# Shaping a minibinder against a Spo0A C-terminal domain protein

The target, a sporulation initiation factor Spo0A C-terminal domain-containing protein from unclassified Bacillota: MQLSDILFRLGIYRIYQCHDYVFTTVTLACQDPELLQALSRRLYPAAAVQCQCTPIAVSRGIRNAVSRAWRLNPSLFSVIAGHPVLTPPTPREFLCMVCNYLWAQETRASAPTTSAL

The starting binder, 94 residues long: SKEERRRLKKILKKHRRIVRWVKRIVRRLKKEGTPKAKAVIKYINEYYKQYMREFNKVLKETGDAKKAKKIYYLFKGNIDVLLRHFGVPPGPPN

The site spans the target's helical residues C30, P33, E34 and Q37, a loop from G82 to T90 just after A81, and a helical stretch from E93 to T107. The binder meets it with its second and third helices.

Structures are modelled, and every verdict on binding comes from a computed score of the interface, not a measurement. Each candidate makes substitutions in the incumbent, the best binder so far.

## The third helix and its surroundings

The first candidate carries L74V, and predicted affinity decreases sharply. The binder's L74 lies against target P33, C99, N100 and W103, with its backbone hydrogen-bonded to N100. With valine, the model finds no reliable pose. A shorter, beta-branched side chain probably fills this largely hydrophobic spot poorly.

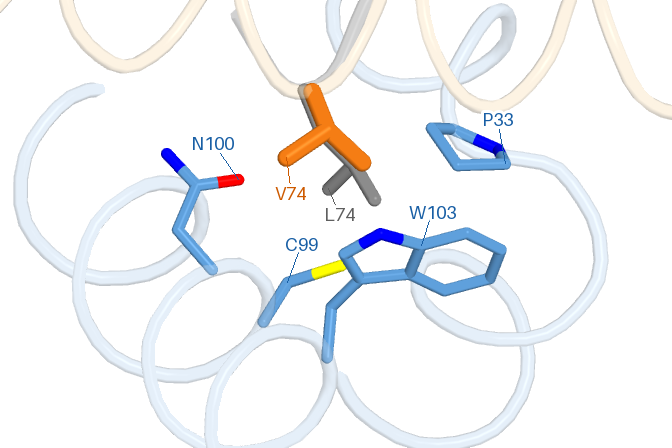
L74V near target P33, C99, N100 and W103, with the old side chain gray, the new one orange and target residues blue. Here and below, any dashes link polar atoms that lie close in one sampled model; the text counts only contacts that most of the models share.

K69M with L74F scores far below the incumbent. Methionine gives up the salt bridge to target E34. Phenylalanine keeps target P33, C99 and W103 and reaches C30, but loses N100. Either change could be responsible, though both replacements of leucine suggest that its shape matters.

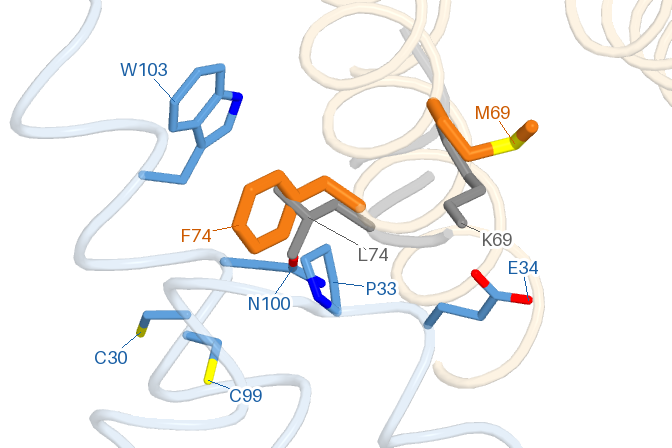
L74F and K69M with target C30, P33, E34, C99, N100 and W103.

L82Q is much less likely to bind, by the model. Leucine rests against target H83, whereas the glutamine design cannot be placed with confidence. A polar amide may be a poor partner for that ring.

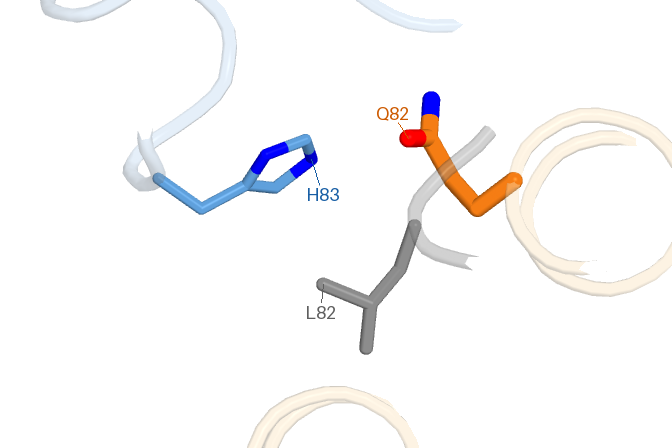
L82Q beside target H83.

Predicted binding is reduced by Y43T and G77W together. Threonine only grazes target H83, where tyrosine covered H83 and P84. Tryptophan adds packing against target L36, Q37 and C96 and a hydrogen bond to the P33 backbone, but binder Y47 and Y73 each lose packing. The new contacts apparently fail to repay the losses.

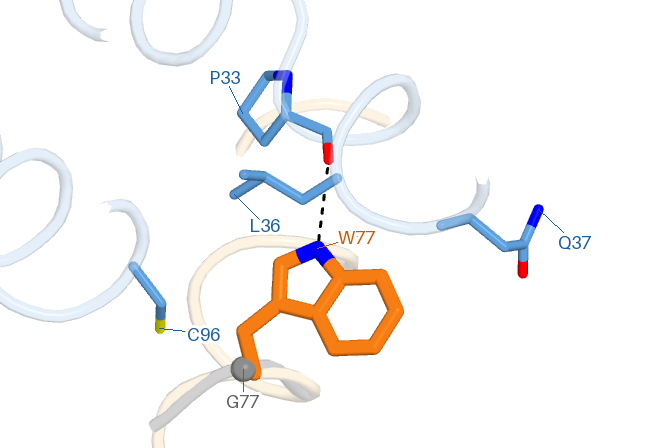
G77W among target P33, L36, Q37 and C96.

With L82N, predicted affinity decreases steeply. Asparagine scarcely reaches target H83, and farther away binder L74 loses its hold on target N100. Two amides of different lengths now fare badly here, suggesting a need for a hydrophobic side chain.

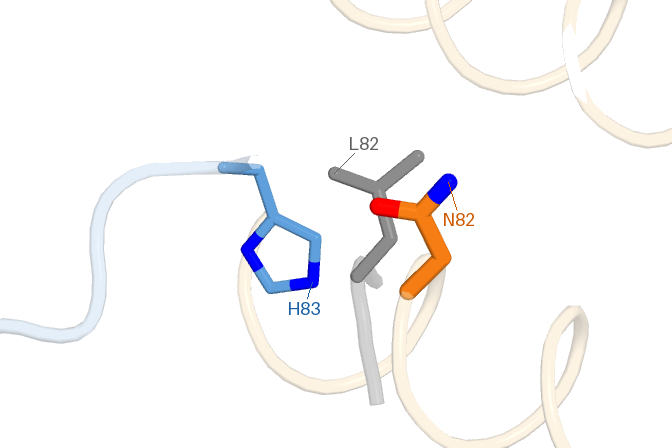
L82N beside target H83.

The candidate combining F75Y and K76Q is far inferior by the score. The original residues only brush target N100 and Q37, respectively, so direct contacts explain little. The damage may be indirect, as binder L74 separates from target N100 and binder V81 from target M97.

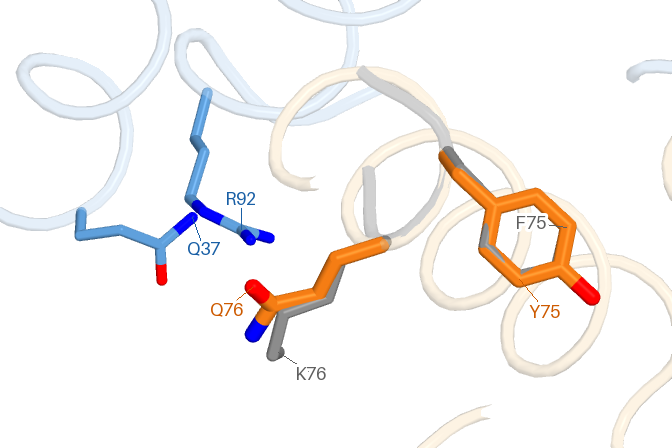
K76Q and F75Y with target Q37 and R92.

## The two flanks: target W103 and E34

Q50H increases predicted affinity. Glutamine packs against target W103; histidine keeps that contact, adds A104 and hydrogen-bonds to T107. A flat ring with polar nitrogens plausibly suits this mix of nonpolar surface and hydroxyl group. This candidate becomes the incumbent.

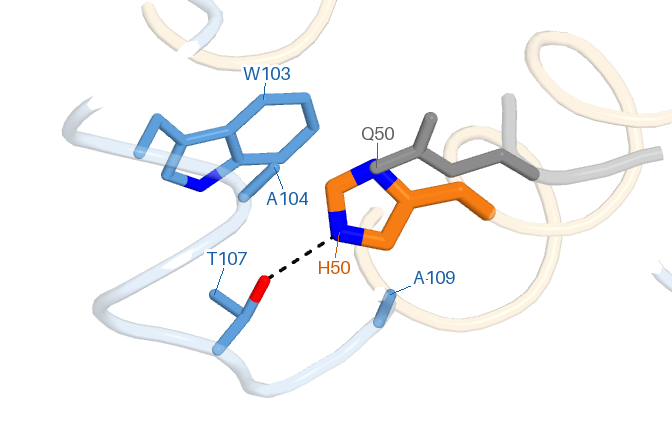
Q50H with target W103, A104, T107 and A109.

Y73R scores below the new incumbent. Arginine touches the same target residues, P33, E34 and Q37, and turns the hydrogen bond with E34 into a salt bridge. However, binder K69 loses its own bridge to E34, and binder K70 shifts its hydrogen bond from target C30 to Q31. The added charge seems to displace an existing pairing.

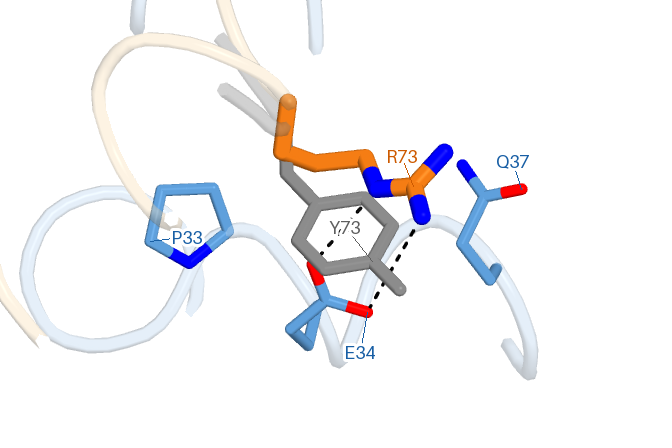
Y73R against target P33, E34 and Q37.

## Along the target's loop and the following helix

Pairing E54D with R84K greatly reduces predicted binding. Aspartate hydrogen-bonds to target W103 but loses glutamate's packing on W103 and T107, and binder H50 loses its contacts too. Lysine does not maintain arginine's salt bridge to target E93. Both substitutions preserve charge while shortening reach, and their effects cannot be separated.

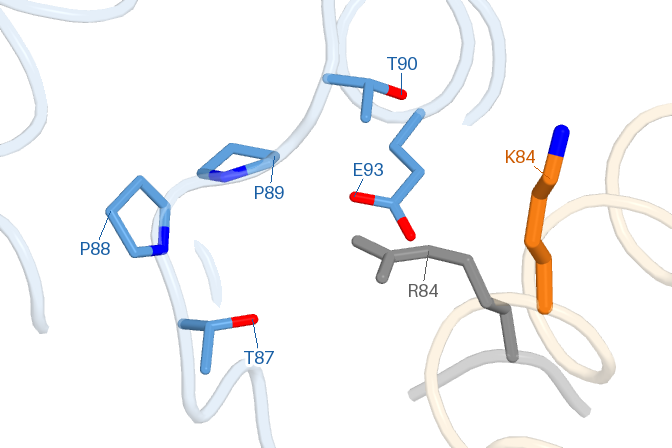
R84K near target T87, P88, P89, T90 and E93.

After N78H, predicted binding is essentially unchanged. Histidine still packs against target N100, but its hydrogen bond goes to the target's A81 backbone instead. This looks like an even trade, and the incumbent stays.

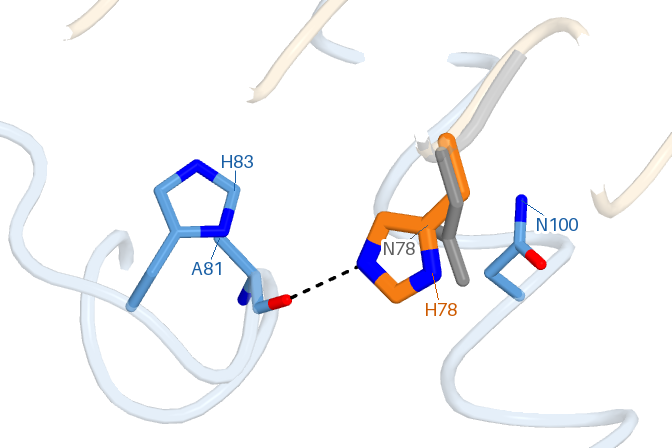
N78H with target A81, H83 and N100.

## The rim: target C30 to P33, and G82 to P84

Y48A plus K70Y scores far below the incumbent. Tyrosine at 70 keeps the hydrogen bond to the target's C30 backbone and packs more widely, over C30, Q31, P33 and W103. Position 48 has no stable target contact either way. The contacts do not explain the drop; removing Y48 might weaken the binder's own fold.

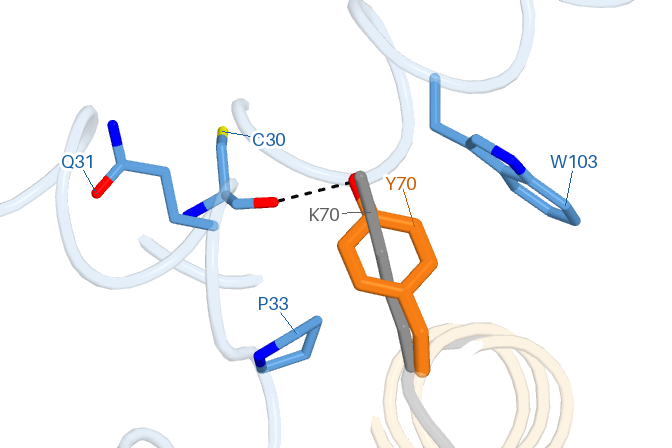
K70Y with target C30, Q31, P33 and W103.

E46K with K70A leaves predicted affinity about level. The new lysine hydrogen-bonds to the target's G82 backbone, while alanine keeps target P33 but loses the bond to C30. The changes may cancel, or both may matter little. Neither is kept.

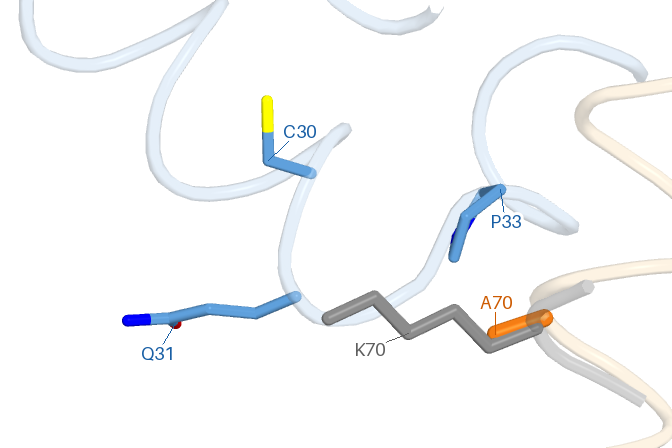
K70A near target C30, Q31 and P33.

Y47F together with G63K is superior by the score. Phenylalanine still packs against target H83, without tyrosine's hydrogen bond to the A81 backbone. Position 63, in a binder loop, has no lasting target contact before or after. The contacts offer no clear reason for the gain, and neither substitution can claim it alone. Both pass into the new incumbent.

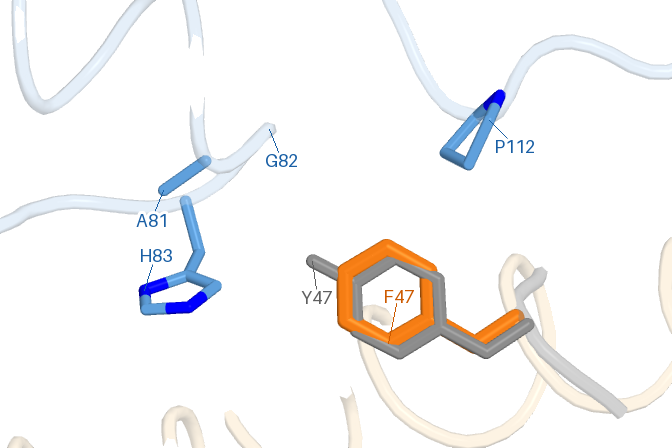
Y47F with target A81, G82, H83 and P112.

K70N makes little difference to predicted binding and is not adopted. Asparagine stays against target P33 and hydrogen-bonds to the backbone of Q31 instead of C30. The lysine's charge therefore appears dispensable.

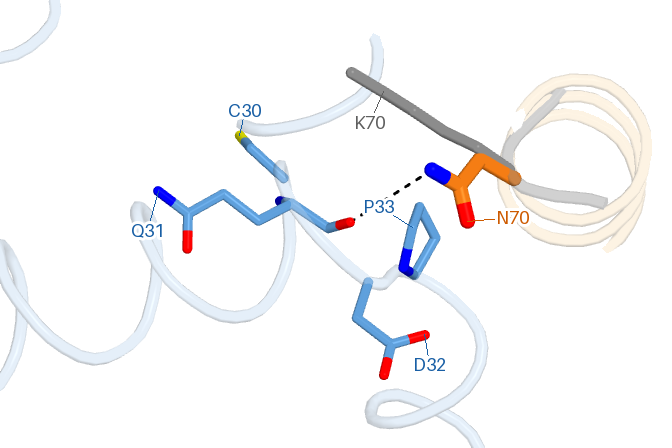
K70N with target C30, Q31, D32 and P33.

F86L scores about level with the incumbent, which remains in place. Leucine keeps target P84 but lets go of H83. Elsewhere, binder L74 and N78 lose contacts with target N100, while new ones form with the target's terminal L117, perhaps compensating.

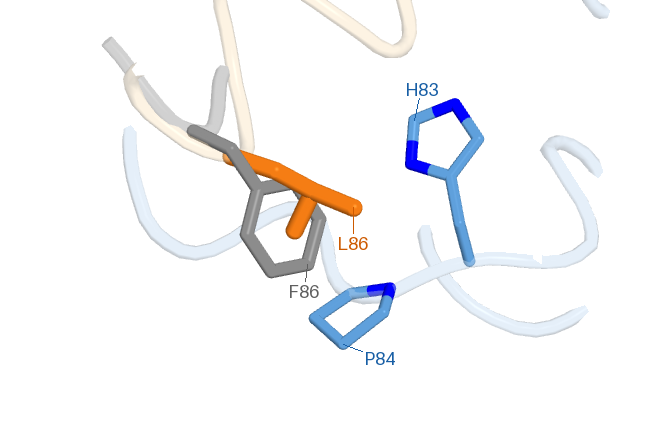
F86L beside target H83 and P84.

With E46K and H50Q, predicted affinity holds roughly steady, and the incumbent is retained. Lysine again bonds to the target's G82 backbone. Glutamine packs against target W103 and A104 but lacks the hydrogen bond to T107. One change may offset the other, or histidine may matter less in this background.

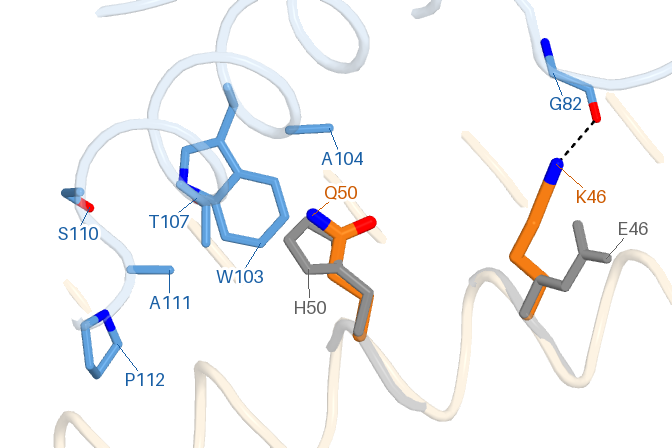
H50Q and E46K with target G82, W103, A104, T107 and nearby S110 to P112.

## What the target asks of a binder

The best design carries Y47F, Q50H and G63K, and scores far above the start: SKEERRRLKKILKKHRRIVRWVKRIVRRLKKEGTPKAKAVIKYINEFYKHYMREFNKVLKETKDAKKAKKIYYLFKGNIDVLLRHFGVPPGPPN

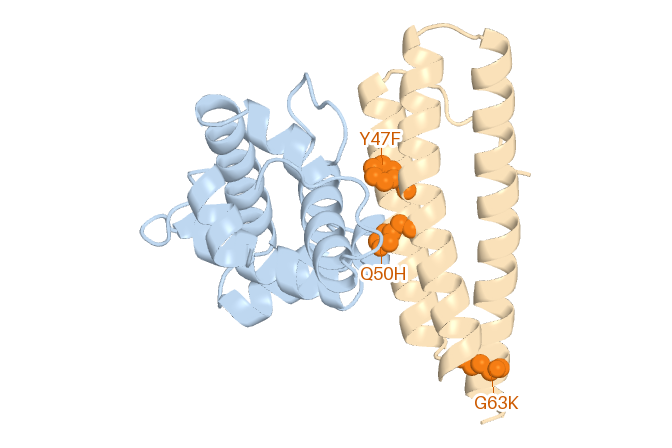
The final complex, with the target pale blue, the binder pale orange and side chains that differ from the start as orange spheres.

The predictions favor leucine at binder position 74, set among target P33, C99, N100 and W103, and a hydrophobic residue at 82 against target H83. Binder Y43, F47 and F86 cover the target's H83–P84 loop, although leucine is tolerated at 86. On the target's W103 flank, histidine at binder 50 is favored for combining packing with a hydrogen bond.

Binder Y73 is preferred to arginine beside target E34. Binder K69, E54 and R84 also look worth keeping, for target E34, W103 and E93 respectively, though each was changed only in a pair. Positions 70 and 78 allow some variety.

The predictions argue against valine at 74, polar amides at 82, and assuming that extra bulk or a same-charge swap is harmless. New contacts count for little when the established ones around them are lost.